Side-chain changes in a nanobody designed against a Bacillota glyoxalase

The starting design was a 124-residue nanobody (VHH), modelled with all three of its binding loops, CDR1, CDR2 and CDR3, against a glyoxalase from Bacillota. Every structure and binding outcome described here was computed, and none was measured.

Target sequence, possibly a single domain of the protein: MDKHIDECAKVFLRDQKQLFDEPVAYDLDEAKEFLEDCMAVYCKDIKELREVMDDEGMDVSELSNDELLEQLEVFKLDNGGYFFVEG

Starting nanobody sequence: QVQLVETGGGLVQPGGSLRLSCTASGFTSRIAVLNWVRQAPGKGLEWLSGIEGYRGTISYADSVKGRFTISRDNAKNTLYLQMNSLQPDDTAVYFCARNRKLSLSSSLSALAYWGQGTQVTVSS

In silico complex, binder last:
Amino acid sequence: MDKHIDECAKVFLRDQKQLFDEPVAYDLDEAKEFLEDCMAVYCKDIKELREVMDDEGMDVSELSNDELLEQLEVFKLDNGGYFFVEG
Amino acid sequence: QVQLVETGGGLVQPGGSLRLSCTASGFTSRIAVLNWVRQAPGKGLEWLSGIEGYRGTISYADSVKGRFTISRDNAKNTLYLQMNSLQPDDTAVYFCARNRKLSLSSSLSALAYWGQGTQVTVSS
């Protein structure tokens, strides 16, 4: 996460309504704090995303790639990659 | 997979107290929103209380405010409901439930994961 924290935080700041009805972060510093507090995980591709979600105990074996990316805890980065917010 | 297991139900006299526990497993629950819901005999589900994990915000239904206290222990992955001043109309199956999102809501439609429930009976 540390190498990618700025990129992930920018996307979270923009897209946090996916997880919360009201913002929990209002600027980049608050978004970084949230991602660090919840121990969010950067994933370079869908394979890593599946591994992380499976390690967290989510049953993702029956999900297509599209269904995996529809999970509320999954965020897609603008330049490729993903991050997963532990819920 | 998410699993929620309630314990602590039983028979209690009017005016008595009980503490319910709900142990969560199969996911990280540090920032999950956790709730208590009950269903009295022949009635629908009633949301009672919820606690948000990230900011720790707590909310109660008016029917239990002042008598019931929700708390959580993240080290044990356990949610609690302390119930005081119990009356016969508190008789119900009590459920632990987790929201799909991380925002606190009193809406039952926001709850995606449910335990099996524990019976509380308040009777002389």

Residues are numbered sequentially along each chain, without an antibody numbering scheme. In CDR1, binder Ile31 rested on target Phe34 and Glu86. In CDR2, binder Tyr54 lay against target Val24, Phe34 and Asp37, and binder Arg55 also touched Val24. In CDR3, binder Arg98 formed a salt bridge with target Glu73, and binder Arg100 leaned on target Leu72. The binder's Lys101, Leu102 and Ser103 ran along the target stretch from Lys17 to Asp21, where a helix gives way to a loop, and hydrogen-bonded to its backbone.

Each variant was made from, and compared with, the best design so far, called the reference.

The first variant changed binder Phe27 to Tyr in CDR1, where the phenylalanine had only grazed target Glu56. It showed improved predicted binding and became the reference. The tyrosine settled against target Glu56, Met58, Glu73, Phe84 and Glu86 and hydrogen-bonded to Glu73, while binder Tyr54 gained a hydrogen bond to target Asp37. Tyrosine differs from phenylalanine only by a hydroxyl, a good partner for a carboxylate, and that bond probably helped seat the ring.

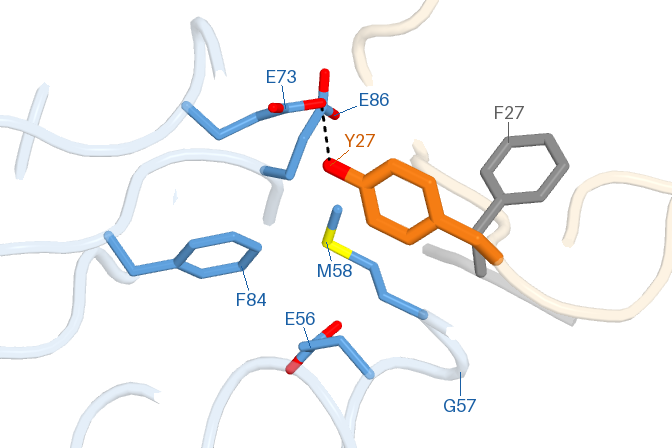
Binder Phe27 (gray) to Tyr (orange), with target Glu56, Met58, Glu73, Phe84 and Glu86 in blue. Only one of the repeated predictions is pictured each time, with dashes for its possible hydrogen bonds; the text counts only contacts that most of the models share.

Next came binder Leu102 to Tyr in CDR3. The leucine had touched target Leu19, Phe20 and Glu86 and shared a backbone hydrogen bond with Leu19. This binder was predicted to outperform the reference and replaced it, so tyrosines at 27 and 102 were both carried forward. Tyr102 kept the backbone bond and the Leu19 and Phe20 contacts, and reached target Glu73 with a hydrogen bond. Binder Tyr27 lost its own bond to Glu73, and binder Ser29 lost one to target Glu86. A ring that covered a hydrophobic patch while offering a polar tip to the acid apparently outweighed those losses.

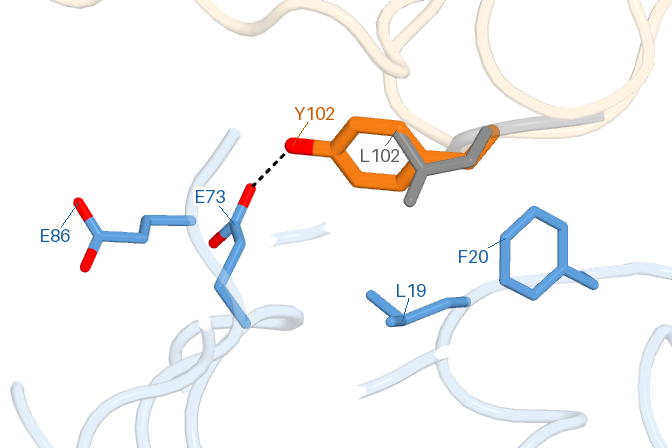
Binder Leu102 to Tyr, with target Leu19, Phe20, Glu73 and Glu86.

One variant combined binder Tyr27 to His with Tyr102 to Asn. In the reference, Tyr27 lay on target Glu56, Gly57, Met58 and Phe84, and Tyr102 spanned target Leu19, Phe20 and Glu73. Predicted binding after these mutations was greatly reduced. The nanobody could not be placed reliably, leaving no contacts to interpret. Smaller, more polar side chains may have covered both patches poorly, but their separate effects were unresolved.

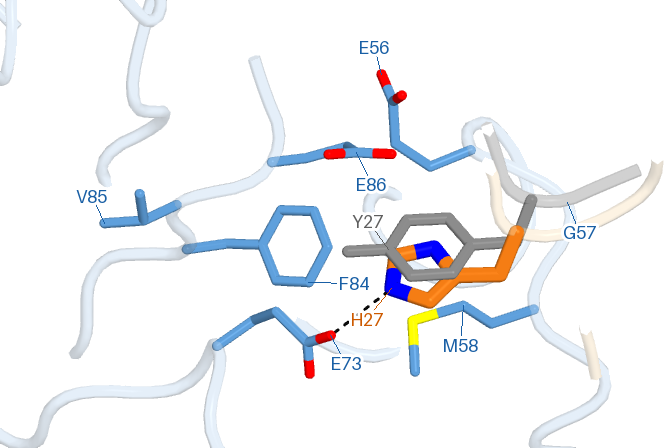
Binder Tyr27 to His, with target Glu56, Gly57, Met58, Glu73 and Phe84.

In CDR2, binder Tyr54 to Met replaced a ring that sat on target Val24 and Phe34. The computed effect on binding was detrimental. Methionine touched target Phe34 and Asp37 but not Val24, and binder Arg55 also stopped packing against that valine. The broad, rigid ring probably bridged the target's loop and helix better than a flexible chain could.

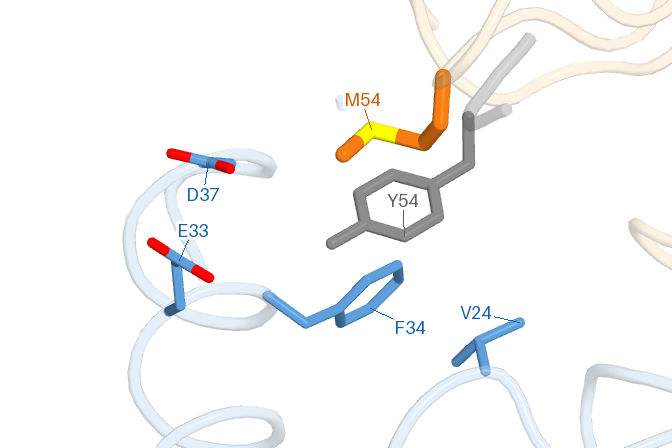
Binder Tyr54 to Met, with target Val24, Glu33, Phe34 and Asp37.

Binder Tyr27 to Phe and Tyr102 to Phe together removed the hydroxyls from the ring beside target Met58 and Phe84 and from the ring bonded to target Glu73. This variant was predicted to bind far worse, and no dependable binding arrangement emerged. Neither ring could now hydrogen-bond to Glu73, which may have contributed, although the loss could not be assigned to either mutation alone.

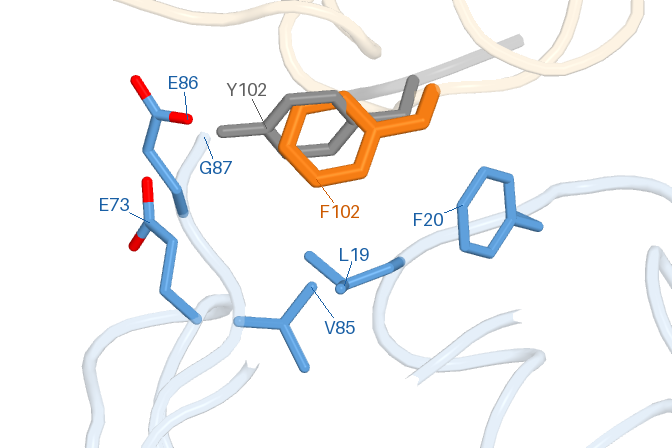
Binder Tyr102 to Phe, with target Leu19, Phe20, Glu73 and Glu86.

Binder Ser103 to His altered a CDR3 residue that nestled against target Asp21 and hydrogen-bonded to its backbone. The variant showed sharply reduced predicted binding, and its position on the target was uncertain. A plausible reading is that serine fitted close to the target backbone, where a bulky imidazole ring had no room.

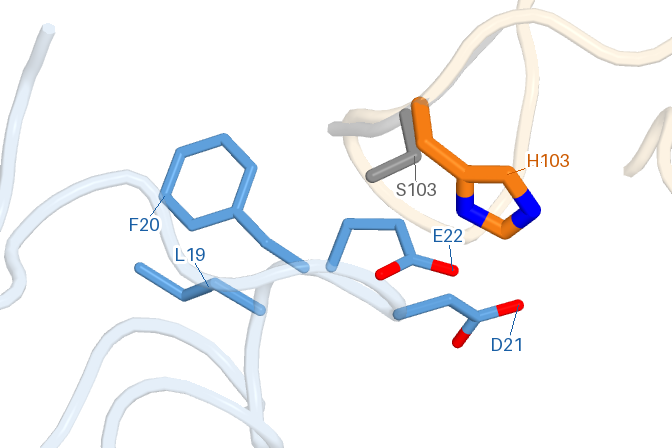
Binder Ser103 to His, with target Leu19, Phe20, Asp21 and Glu22.

Binder Tyr102 to Pro changed the residue that bonded to target Leu19 through its backbone and to target Glu73 through its side chain. The proline-bearing binder fell far short of the reference in predicted binding. Proline still touched target Leu19 and Phe20, but both hydrogen bonds disappeared, and binder Tyr27 regained its bond to Glu73 without making up the difference. Proline has no backbone NH to donate and restricts loop shape, so it probably disrupted the pairing between the main chains.

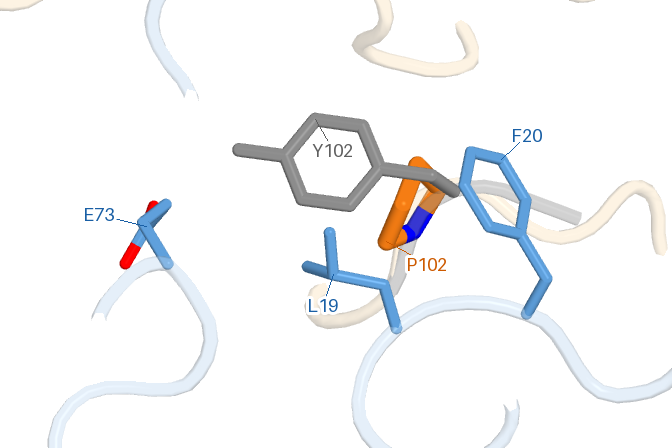
Binder Tyr102 to Pro, with target Leu19, Phe20 and Glu73.

Another variant paired binder Tyr27 to Gln with Arg100 to Phe. The tyrosine had covered target Glu56 through Met58 and Phe84, and the arginine had rested on target Leu72. Binding after this pair was computed to be reduced. Gln27 retained only Met58 and Phe100 scarcely reached Leu72, though binder Tyr54 picked up target Cys38. Packing thinned at both mutated sites, so either or both could have been responsible.

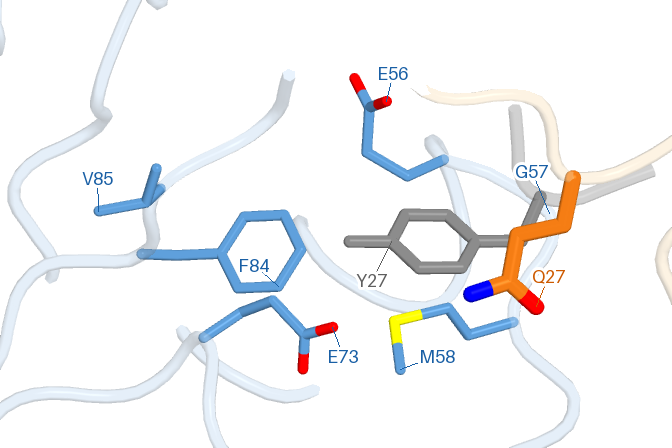
Binder Tyr27 to Gln, with target Glu56, Gly57, Met58 and Phe84.

Binder Tyr102 to Ala trimmed the ring on target Leu19, Phe20 and Glu73 down to a methyl group. The predicted effect on binding was unfavorable. Alanine kept the backbone bond and still touched Leu19 and Phe20, but could not reach Glu73. The penalty was milder than with proline, suggesting that backbone and side chain each contributed here. It was also milder than with the paired phenylalanines, so losing this position's bond to Glu73 was unlikely to explain that earlier result by itself.

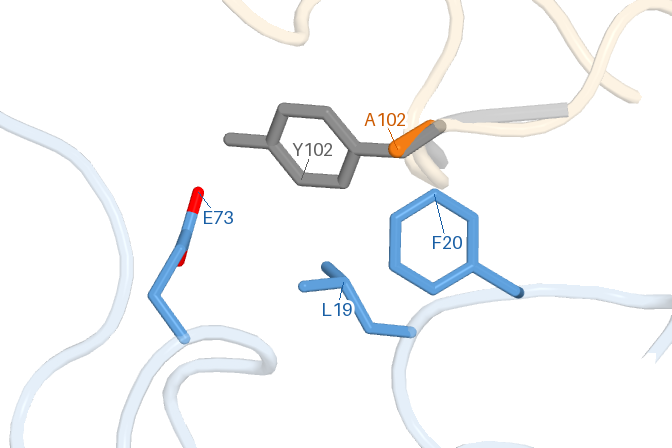
Binder Tyr102 to Ala, with target Leu19, Phe20 and Glu73.

Binder Tyr54 to Ala applied the same truncation to the ring on target Val24 and Phe34. This variant was expected to bind far worse than the reference. Alanine lost both partners and touched target Phe20 instead, hinting that the loop or the whole nanobody had shifted. Methionine had kept Phe34 and cost less, consistent with a need for hydrophobic bulk at this position.

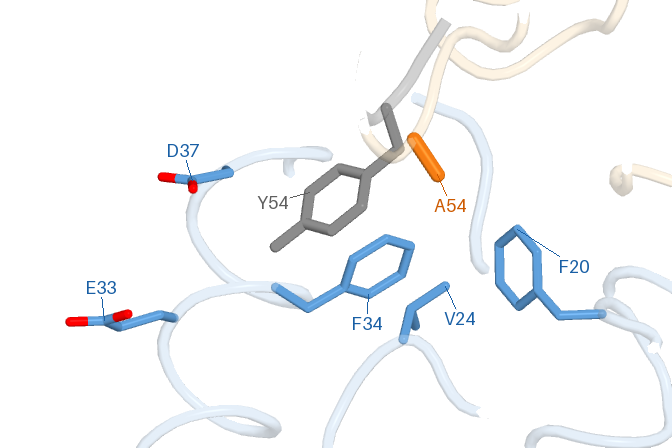
Binder Tyr54 to Ala, with target Phe20, Val24, Phe34 and Asp37.

Binder Ile31 to Leu was then combined with Ser103 to Thr. In the reference, the isoleucine only brushed target Phe34, Cys38, Val85 and Glu86, and the serine bonded to the backbone of target Asp21. The variant showed essentially unchanged predicted binding and was not kept. Leu31 sat against target Phe34, Cys38 and Gly87, Thr103 preserved the serine's contacts, and binder Gln1 left target Asp59. Unlike histidine, threonine is small and carries a hydroxyl, which probably let it stand in for serine.

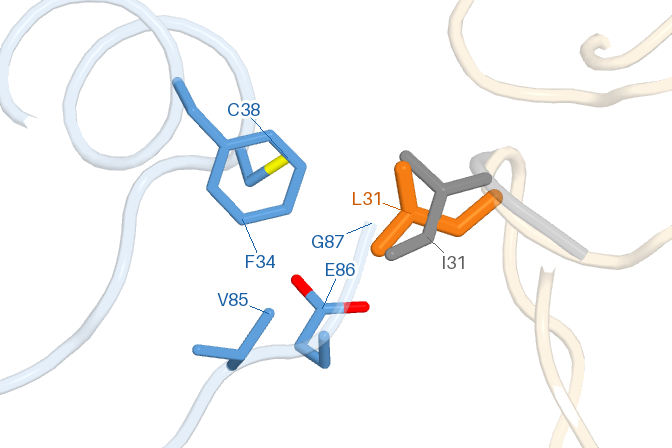
Binder Ile31 to Leu, with target Phe34, Cys38, Val85, Glu86 and Gly87.

Binder Tyr27 to Lys put a flexible, positive side chain in place of the ring on target Glu56, Gly57, Met58 and Phe84. This binder underperformed the reference in modelled binding. Lysine found no lasting partner, and binder Gln1 again lost target Asp59. Despite the acidic residues in this region, a complementary charge seemed a poor substitute for a flat packing surface.

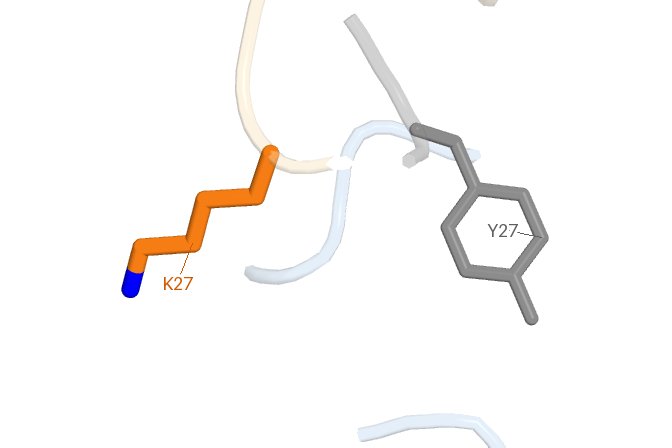
Binder Tyr27 to Lys, with the old binder laid onto the new pose and no target residue near enough to draw.

Binder Ile31 to Leu was also made alone, at the CDR1 position that skimmed target Phe34, Cys38, Val85 and Glu86. Predicted binding afterward was about the same, and the reference stood. Leucine made firmer contact with Phe34 and Cys38, while binder Gln1 parted from target Asp59. The two hydrophobic isomers appeared interchangeable here.

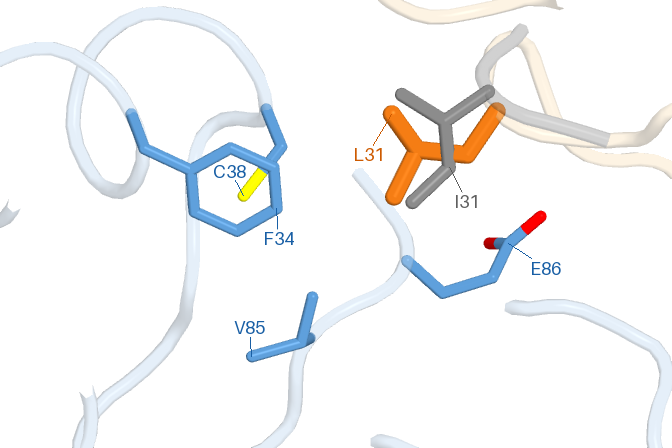
Binder Ile31 to Leu, with target Phe34, Cys38, Val85 and Glu86.

Binder Arg55 to Ala shortened a CDR2 side chain that lay on target Val24 and hydrogen-bonded to its backbone. The effect on computed binding was detrimental. Alanine made no persistent contact. Elsewhere, binder Arg30 gained a bond to the backbone of target Gly87, and binder Gln1 lost target Asp59. Arginine's length and hydrogen-bond donors probably helped fasten CDR2 to the target loop.

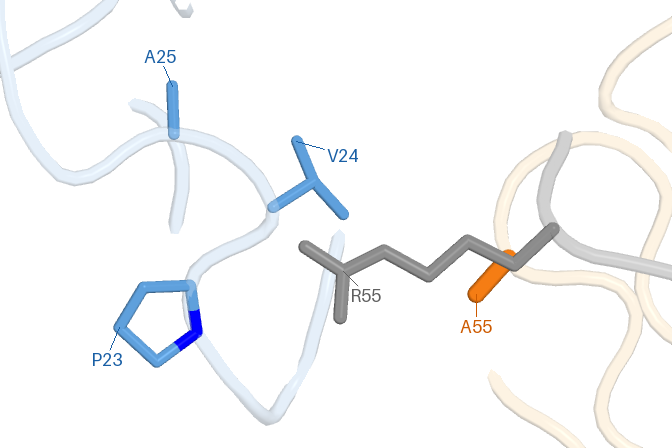
Binder Arg55 to Ala, with target Pro23, Val24 and Ala25.

Within CDR1, binder Tyr27 to Phe was paired with Arg30 to Asn. The tyrosine had covered target Glu56, Gly57, Met58 and Phe84, while the arginine had touched target Gly87 and bonded to the backbone of target Asp37. This variant was predicted to bind better, and both mutations entered the reference. Phe27 lay against target Glu56, Met58, Glu73 and Phe84, Asn30 touched Gly87 and bonded to its backbone, and binder Tyr54 gained target Cys38. With binder Tyr102 engaging Glu73, the hydroxyl at 27 may have become dispensable, and the short asparagine may have suited Gly87. Neither mutation was tested alone in this background, so the gain belonged to the pair.

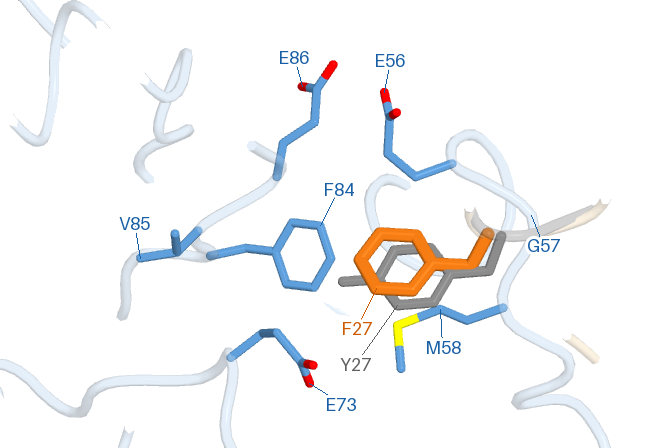
Binder Tyr27 to Phe, with target Glu56, Met58, Glu73 and Phe84.

Binder Leu111 to Met changed a CDR3 residue that had no stable contact with the target. The variant showed roughly unchanged predicted binding and was not retained. Methionine did not engage the target either, as might be expected of a conservative swap outside the contact surface.

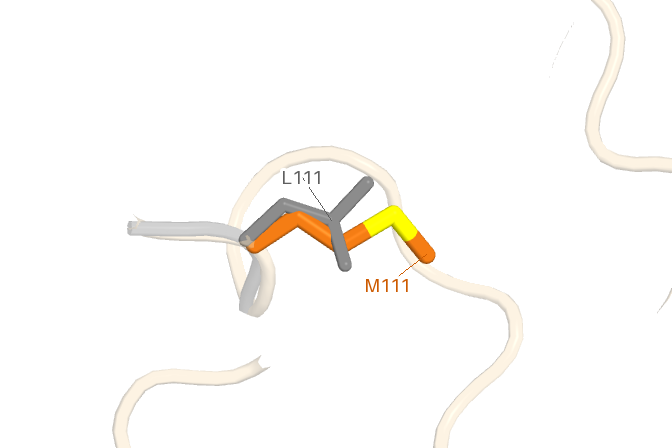
Binder Leu111 to Met, with no target residue near enough to draw.

Binder Ile31 to Leu was made in the updated reference, where the isoleucine rested on target Cys38 and Gly87. This binder approximately matched the reference in predicted binding, so isoleucine stayed. Leucine added target Phe34 and binder Arg100 regained target Leu72, but binder Tyr54 lost Cys38. The contacts seemed to be redistributed without a net benefit.

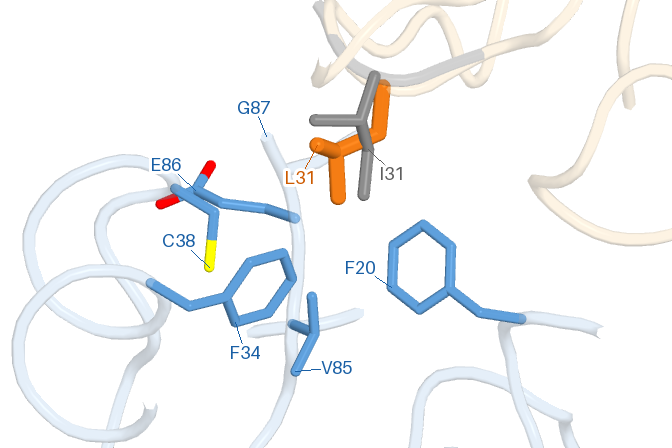
Binder Ile31 to Leu, with target Phe20, Phe34, Cys38 and Gly87.

The best design overall was the reference obtained by pairing Tyr27 to Phe with Arg30 to Asn, and it was predicted to bind far better than the start, with a confidently modelled interface. Because binder position 27 had returned to phenylalanine, it differed from the start only by Arg30 to Asn and Leu102 to Tyr.

Final nanobody sequence: QVQLVETGGGLVQPGGSLRLSCTASGFTSNIAVLNWVRQAPGKGLEWLSGIEGYRGTISYADSVKGRFTISRDNAKNTLYLQMNSLQPDDTAVYFCARNRKYSLSSSLSALAYWGQGTQVTVSS

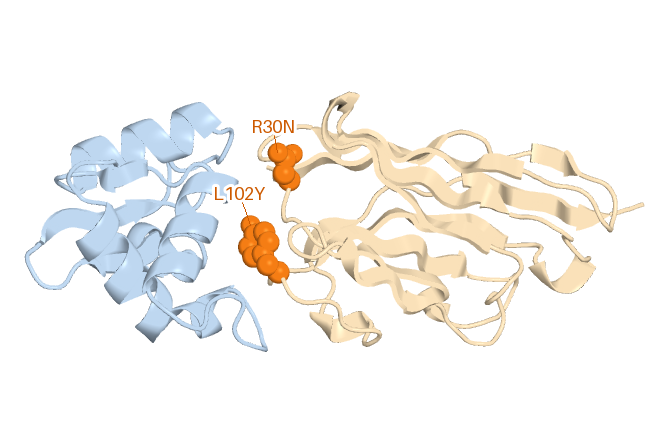
The whole final complex, with the target in pale blue, the binder in pale orange and the changed side chains, Asn30 and Tyr102, as orange spheres.

Against this target, the predictions favored an aromatic side chain in each binder loop. At 102 they preferred tyrosine, covering target Leu19 and Phe20, bonding to target Glu73 and pairing its backbone with Leu19. At 54 they preferred tyrosine across target Val24 and Phe34. At 27 they favored a ring against target Met58 and Phe84: tyrosine when binder position 102 was leucine, while phenylalanine served well alongside binder Asn30 and Tyr102.

Around these rings, the favored design gripped exposed target backbone, with binder Ser29 bonding to target Glu86, Asn30 to target Gly87, Arg55 to target Pro23, Lys101 to target Lys17 and Ser103 to target Asp21. Lys101 also formed a salt bridge with Asp21, though neither it nor Ser29 was varied. The predictions tolerated leucine at binder position 31, methionine at 111 and, alongside Leu31, threonine at 103. They disfavored proline or alanine at 102, histidine at 103, methionine or alanine at 54, alanine at 55 and lysine at 27, as well as the tested pairs His27 with Asn102, Gln27 with Phe100, and Phe27 with Phe102.